Student: Which surface of the target does this antibody Fv cover?

Tutor: A mostly helical face of the HRDC domain of Drosophila exosome complex component 10 homolog, where hydrophobic side chains lie among polar and charged ones. Every structure and outcome here is a model's prediction, not a laboratory measurement.

Student: The target is: DNRQLYALRGIFEWRDATARSEDESYGYVLPNHMMLQIAESLPREMQGILACCNPIPPLVRQQLHTLHQIVLKARDQPLVK

The starting binder is: VH: QVQLQQWGAGLLKPSETLSLTCAVYGGSSSGYGLSWIRQPPGKGLEWIGEITQGRTTNYNPSLKSRVTMSVDTSKNQFSLKVSSVTAADTAVYFCARYNYFKPSDFVWGKGTTVTVSS VL: QSVLTQPPSASGTPGQRVSISCSGSSSILGSALVWWYQQLPGTAPKLLIFFDDLRPSGVPDRFSGSKSGTSASLAISGLRSEDEADYYCAATSLRLLVTVFGTGTKVTVL

In silico complex, binder last:
């Protein structure tokens, strides 16, 4: 649905910005398969984001609150049929 | 298995409007992204545009002024219009259905040959 | 419109490894998701690789993808005669909301 795509874009943009500021690869920041799982599941709580990550990337742990806000903003989008 | 069936006029004169329709069988257009891609004879693939799974419409910037896409959910169909065609629009036109979270569900139609006569 | 550049052809003998490059500007490839498609003669393309390096179920594991900087690559290990086809990369920018295809590579099995 549109909320999942909204989350995918938000997480992707966060990852791209974080990779540049930390001078790390985007695979180190958040591998694609984890990004997809977070966007698909749209976790309501921070622990749900961590459950999509095995092992948990260090920068995800460090910026978990920011990722959580991105997901919550996506969850608040109106559904489009 | 999900299949896409395409149809529309295959022979056009310059300045006419290309109109193609794609129908989804064995599945749904709802919850999926819908796109059109073309391939001129002997050449590579060119993305025309999409209606995303979130229902945002995005077009190739080089074609945007001439392209309109739509979806009719009740008929499980989606369509492409390209206005003011020229010989450069001669190509095989493919429709496709996709979902970023379901990569095994990507499916393309068999293509429709469109020829713009001089 | 930007285009992704691929070599026009590549070849190998059965059992060899063939790699196909895909390059573009940093504005397209540096922050995009890369796809790879196989197109057998006279047919519609088939998805081989999505999101840079992930493989859909049903695609043999001898196909692999990678991306580094402004370059992406598809590798075919254990080349077989049925792999003779045209291969296209594509890049989707979630920021710019566009998809761009590569110029295509014809793989010949010698």
């Amino acid at each position: 649905d549109n909320r999942q795509l909204y989350a995918l874009r938000g997480i992707f943009e966060w990852r791209d910005a974080t990779a540049r500021s930390e001078d790390e690869s985007y695979g180190y920041v958040l591998p694609n398969h984890m990004m997809l799982q977070i966007a698909e599941s749209l976790p309501r709580e921070m622990q749900g984001i961590l459950a999509c990550c095995n092992p948990i990337p260090p920068l995800v742990r460090q910026q978990l609150h920011t990722l959580h806000q991105i997901v919550l903003k996506a969850r608040d989008q109106p559904l489009v049929k | 298995q999900v299949q896409l069936q395409q149809w529309g006029a295959g022979l056009l004169k310059p300045s006419e409007t290309l109109s193609l329709t794609c129908a989804v069988y064995g599945g749904s257009s709802s919850g999926y992204g819908l796109s059109w891609i073309r391939q001129p004879p002997g050449k590579g693939l060119e993305w025309i545009g999409e209606i995303t799974q979130g229902r945002t419409t995005n077009y190739n910037p080089s074609l945007k002024s001439r392209v309109t896409m739509s979806v009719d959910t009740s008929k499980n169909q989606f369509s492409l219009k390209v206005s003011s065609v020229t010989a450069a629009d001669t190509a095989v036109y493919f429709c496709a259905r996709y979902n970023y979270f379901k990569p095994s569900d990507f499916v393309w139609g068999k293509g429709t040959t469109v020829t713009v006569s001089s | 419109q930007s285009v992704l550049t691929q070599p026009p052809s590549a070849s190998g003998t059965p059992g060899q490894r063939v790699s196909i490059s895909c390059s573009g500007s940093s504005s397209i490839l540096g922050s995009a998701l890369v796809w790879w498609y196989q197109q057998l003669p006279g047919t519609a393309p088939k998805l081989l690789i999505f999101f840079d390096d992930l493989r859909p179920s049903g695609v043999p594991d001898r196909f692999s993808g990678s991306k580094s900087g402004t370059s992406a690559s598809l590798a075919i290990s254990g080349l077989r005669s049925e792999d003779e086809a045209d291969y296209y990369c594509a890049a989707t920018s979630l920021r710019l909301l566009v998809t761009v295809f590569g110029t295509g590579t014809k793989v010949t099995v010698l």

Numbering runs sequentially along each chain. Binder residues carry VH or VL; the others belong to the target.

VH Phe101 in CDR-H3 contacts Gln4, Leu8, Leu36, Ala39 and Glu40, while framework VL Phe50 grazes Leu36. What does VH F101R/VL F50I do to affinity?

Tutor: It sharply reduces predicted affinity, leaving no reliable pose. Burying a charge among leucines is probably costly, though neither change is isolated.

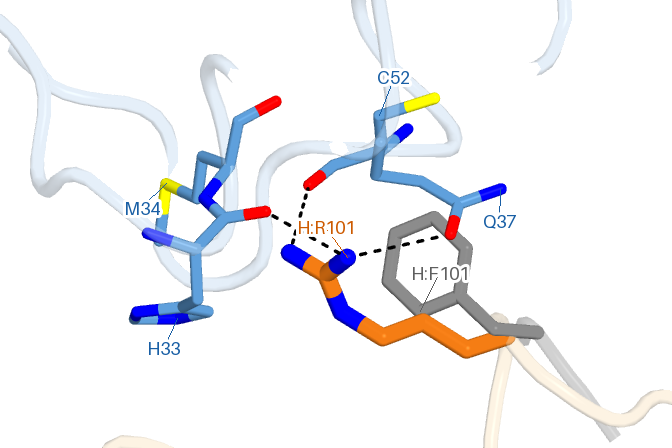
VH F101R near target His33, Met34, Gln37 and Cys52, with the old binder laid onto the new pose (old side chain gray, new orange, target blue). Only one of the repeated predictions is pictured each time, with dashes for its possible hydrogen bonds; the text counts only contacts that most of the models share.

Student: VH Thr52 in CDR-H2 skims Leu5, and VL Arg95 in CDR-L3 skims Glu13. What is the net effect of VH T52I/VL R95I?

Tutor: A slight predicted gain, making this the running best. VH Ile52 remains marginal, but VL Ile95 rests against Phe12 and Asp16, plausibly adding hydrophobic cover. VH Gln53 also reaches Asn2, while VH Arg55 loosens from Val80.

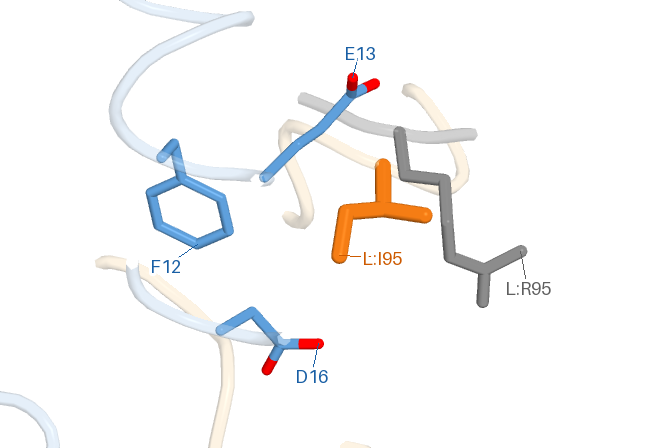
VL R95I with target Phe12, Glu13 and Asp16.

Student: VH Gln53 in CDR-H2 now touches Asn2. Is the VH Q53M mutant a weaker or stronger partner?

Tutor: Apparently neither, in the model, so glutamine stays. Methionine reaches Asp1, Asn2, Leu5 and Val80, but these contacts near the domain's ends may be worth little.

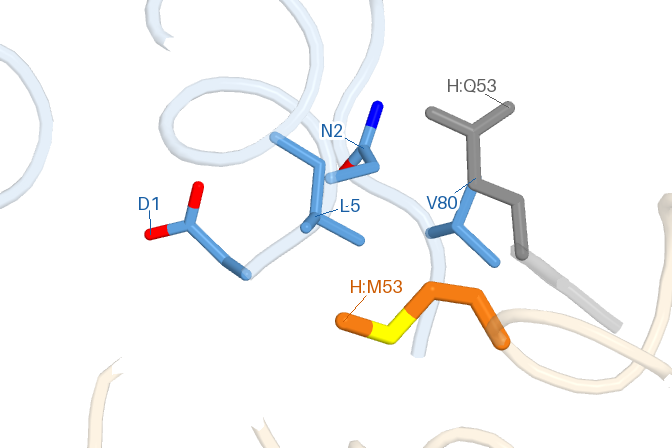
VH Q53M with target Asp1, Asn2, Leu5 and Val80.

Student: VH Tyr100 in CDR-H3 lies on Leu5 and Leu8, and VL Ile95 on Phe12 and Asp16. Does VH Y100F/VL I95K improve or spoil binding?

Tutor: It is predicted to spoil it badly, with no dependable pose. The missing hydroxyl, the new charge beside Phe12, or both could be responsible.

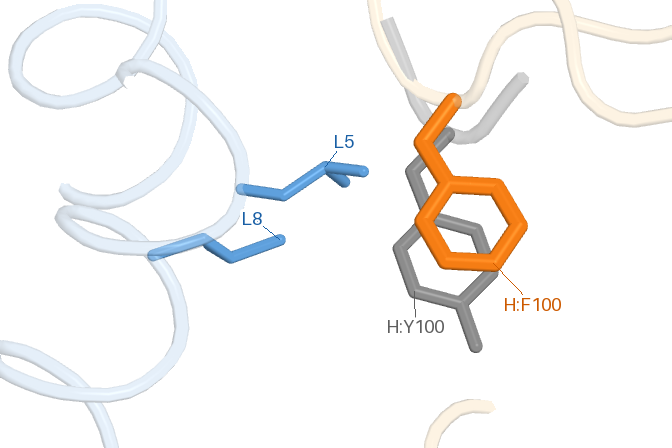
VH Y100F with target Leu5 and Leu8.

Student: VL Asp52 in CDR-L2 hydrogen-bonds to Asn32. Does VL D52L cost us anything?

Tutor: Yes, a great deal of predicted binding, and the placement becomes uncertain. Leucine's side chain cannot make that bond, which suggests the polar pairing matters.

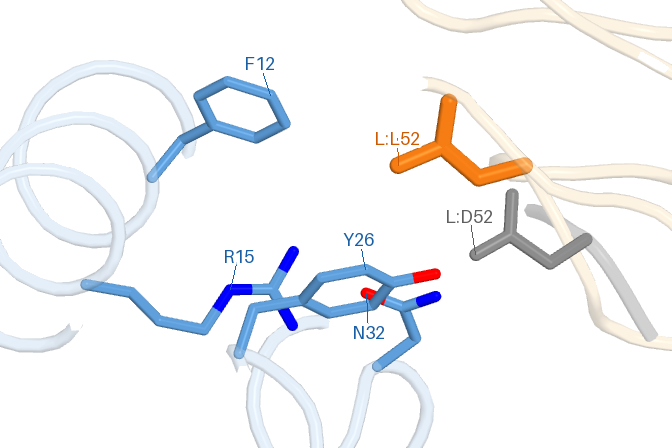
VL D52L with target Phe12, Arg15, Tyr26 and Asn32.

Student: VL Leu33 in CDR-L1 sits against Phe12. Which way does VL L33Q shift affinity?

Tutor: Steeply downward in the prediction, and no clear pose emerges. A polar amide is probably a poor replacement for leucine against that ring.

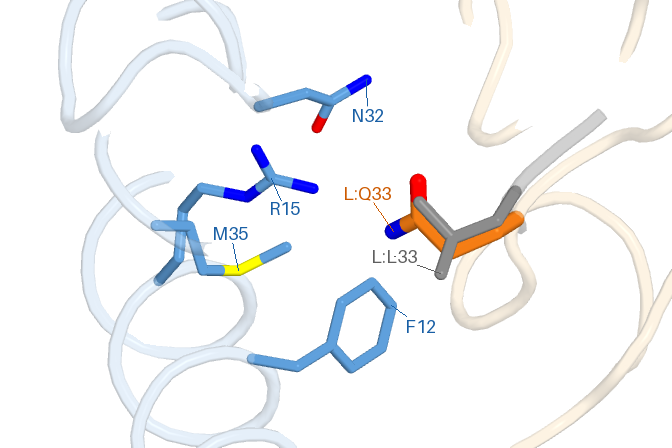
VL L33Q with target Phe12, Arg15, Asn32 and Met35.

Student: VL Ser31 in CDR-L1 brushes Phe12, Asp16, Arg20 and Tyr26. VL Phe51 in CDR-L2 contacts Leu8, Leu36 and Asn32, with a backbone hydrogen bond to the last. What does VL S31H/F51T do?

Tutor: It greatly reduces expected affinity, leaving the pose unresolved. Threonine may underfill the ring's space, or histidine may crowd its neighbors.

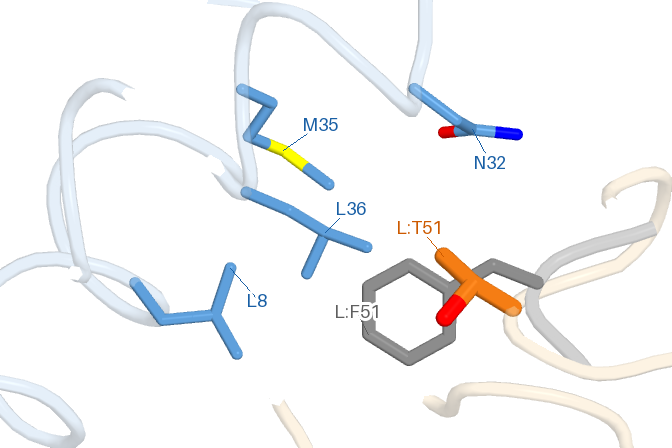
VL F51T with target Leu8, Asn32, Met35 and Leu36.

Student: VH Phe101 fills the patch around Leu8 and Leu36, and VL Ile95 covers Phe12 and Asp16. What is the net effect of VH F101L/VL I95S?

Tutor: A large predicted loss, without a trustworthy pose. Both side chains shrink, presumably giving up hydrophobic packing.

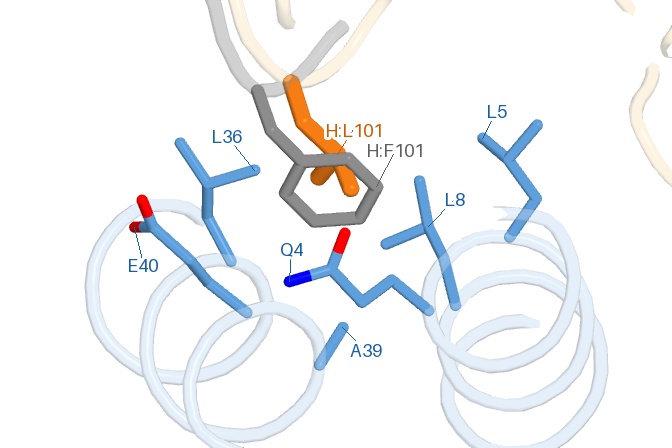
VH F101L with target Gln4, Leu5, Leu8, Leu36, Ala39 and Glu40.

Student: VL Phe50 now leans on Leu36, and VL Asp52 bonds to Asn32. Is VL F50M/D52V weaker or stronger?

Tutor: Far weaker, it appears from the model, which cannot settle on a pose. Losing the aspartate's bond could again explain it, though methionine may contribute.

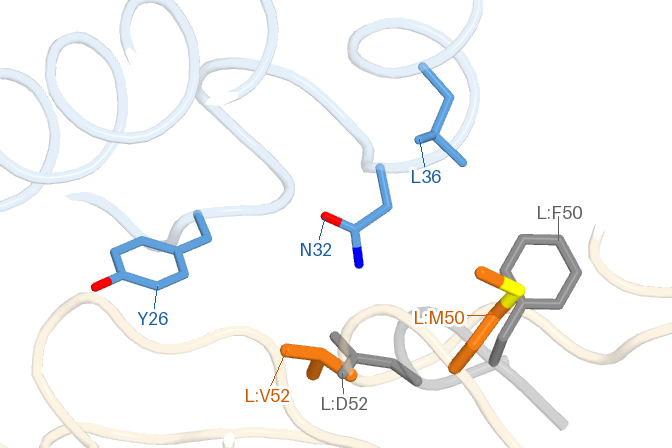
VL F50M/D52V with target Tyr26, Asn32 and Leu36.

Student: VL Ser31 only brushes the surface around Asp16. Does VL S31N improve or spoil binding?

Tutor: It seems to do neither in the prediction, so serine stays. Asparagine contacts Phe12, Asp16 and Tyr26 and hydrogen-bonds to Arg15 and Asp16. Those bonds may merely repay the cost of displacing water.

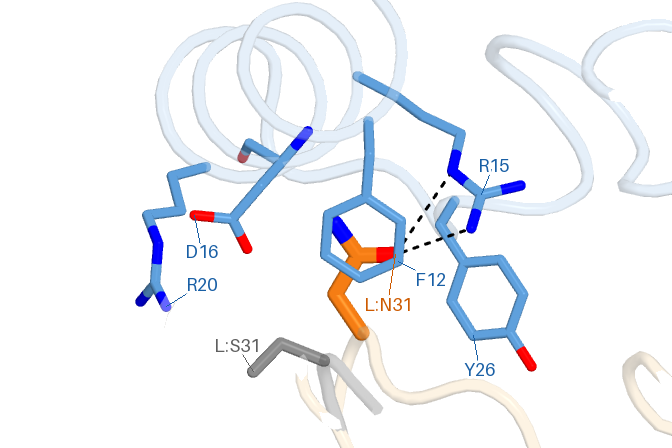
VL S31N with target Phe12, Arg15, Asp16, Arg20 and Tyr26.

Student: In CDR-L3, VL Leu94 touches Leu8 and Phe12, beside VL Ile95 on Phe12 and Asp16. Does VL L94W/I95H cost anything?

Tutor: Yes, predicted binding falls. Tryptophan keeps leucine's contacts and adds Arg9, but histidine leaves Phe12 and scarcely reaches Asp16. The lost cover or the extra bulk may be to blame.

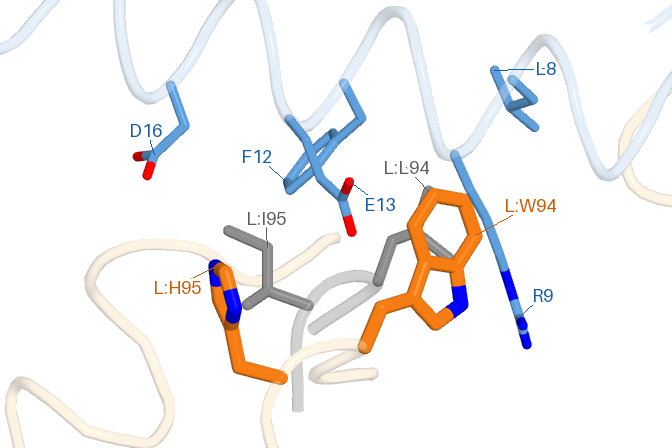
VL L94W/I95H with target Leu8, Arg9, Phe12, Glu13 and Asp16.

Student: VH Arg55 in CDR-H2 just grazes Val80. Which way does VH R55E shift affinity?

Tutor: Upward, by prediction, and this mutant becomes the running best. Glutamate forms a salt bridge with Arg9, probably turning repulsion into attraction.

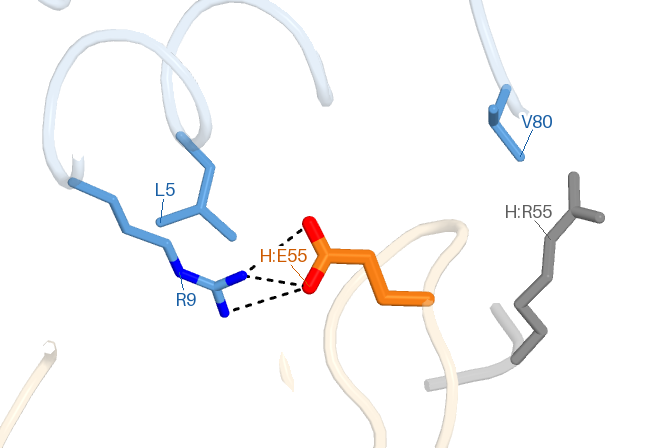
VH R55E with target Leu5, Arg9 and Val80.

Student: With VH Tyr100 on Leu5 and Leu8, and VL Ile95 on Phe12 and Asp16, what does VH Y100V/VL I95L do?

Tutor: It reduces computed affinity. VH Val100 hardly reaches those leucines, while VL Leu95 keeps Phe12 and trades Asp16 for Glu13. Losing the ring is a plausible cause, but is not tested alone.

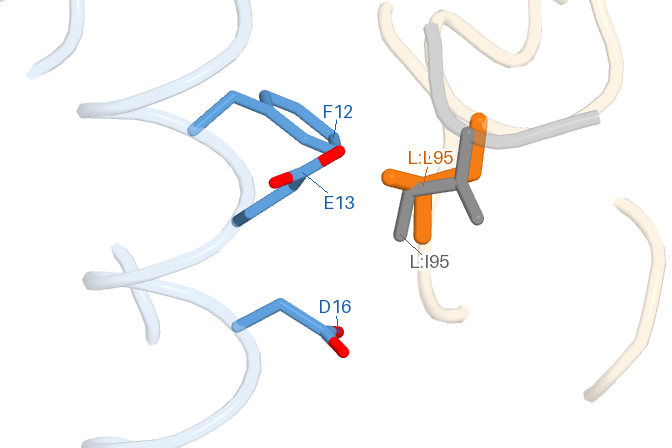
VL I95L with target Phe12, Glu13 and Asp16.

Student: Neither VH Gln53 nor VL Val98 in CDR-L3 has a steady target contact now. What is the net effect of VH Q53D/VL V98D?

Tutor: A large loss in modelled binding. VH Asp53 touches Val80 and VL Asp98 finds no steady partner. VH Glu55 loses its salt bridge and VH Tyr100 leaves Leu8, so the added charges may unsettle the loops.

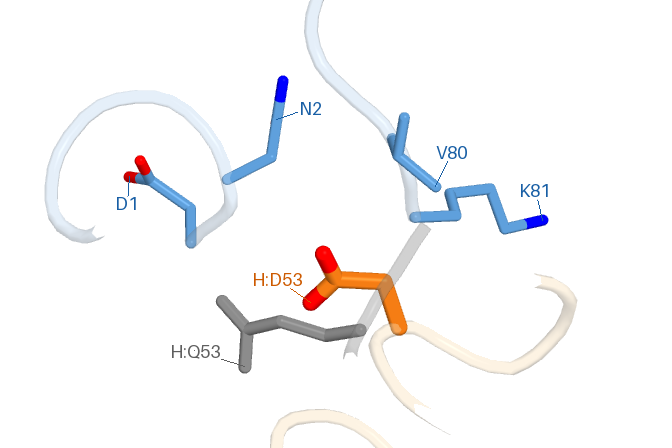
VH Q53D with target Asp1, Asn2, Val80 and Lys81.

Student: VH Thr57 in CDR-H2 and VL Gly30 in CDR-L1 also lack steady target contacts. Is VH T57P/VL G30A weaker or stronger?

Tutor: Stronger, the prediction suggests, and it becomes the running best. VL Ala30 makes a backbone hydrogen bond to Tyr26, VL Leu97 meets Arg9, and VH Pro57 has no steady contact. Both changes restrict backbone freedom, so either might steady its loop.

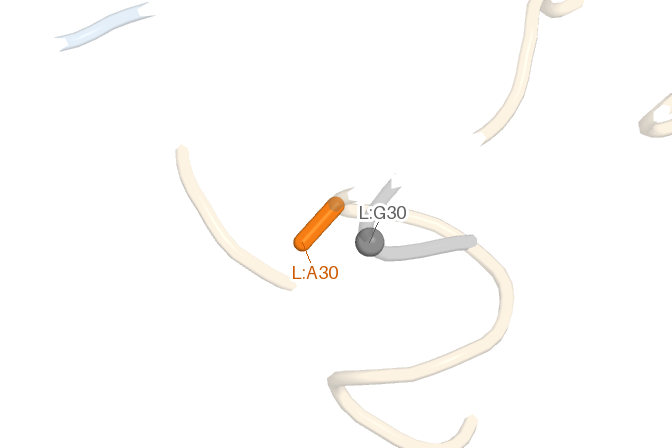
VL G30A, with no target residue close enough to draw.

Student: Which design ranks highest overall?

Tutor: The one carrying VH T52I/R55E/T57P and VL G30A/R95I. Its predicted binding is far better than the start's, with moderate confidence in the interface. Its sequence is: VH: QVQLQQWGAGLLKPSETLSLTCAVYGGSSSGYGLSWIRQPPGKGLEWIGEIIQGETPNYNPSLKSRVTMSVDTSKNQFSLKVSSVTAADTAVYFCARYNYFKPSDFVWGKGTTVTVSS VL: QSVLTQPPSASGTPGQRVSISCSGSSSILASALVWWYQQLPGTAPKLLIFFDDLRPSGVPDRFSGSKSGTSASLAISGLRSEDEADYYCAATSLILLVTVFGTGTKVTVL

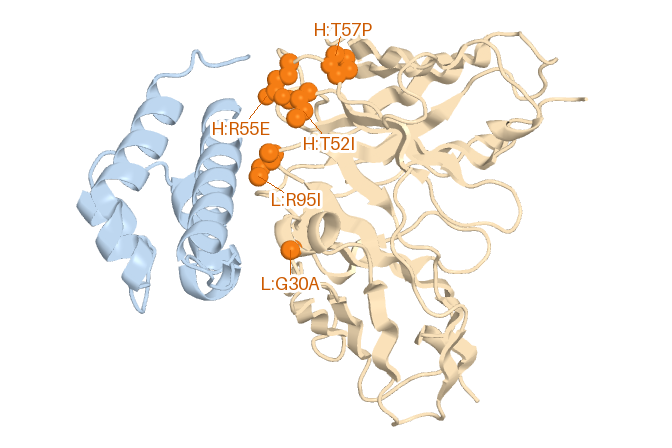
The final complex, with the target pale blue, the binder pale orange and side chains that differ from the start as orange spheres.

Student: What does this target want from a binder?

Tutor: The predictions favor aromatic rings at VH 100, VH 101 and VL 51 over the patch of Leu5, Leu8 and Leu36, and aliphatic side chains at VL 33, 94 and 95 around Phe12, though most of that evidence comes from paired changes. Around this core, they favor VL Asp52 bonding to Asn32 and VH Glu55 pairing with Arg9, along with VH Pro57 and VL Ala30 taken together.

They disfavor shrinking the core residues or making them polar, putting a hydrophobic side chain at VL 52, and adding aspartates at VH 53 and VL 98 together. Extra contacts at the rim do not necessarily improve predicted binding.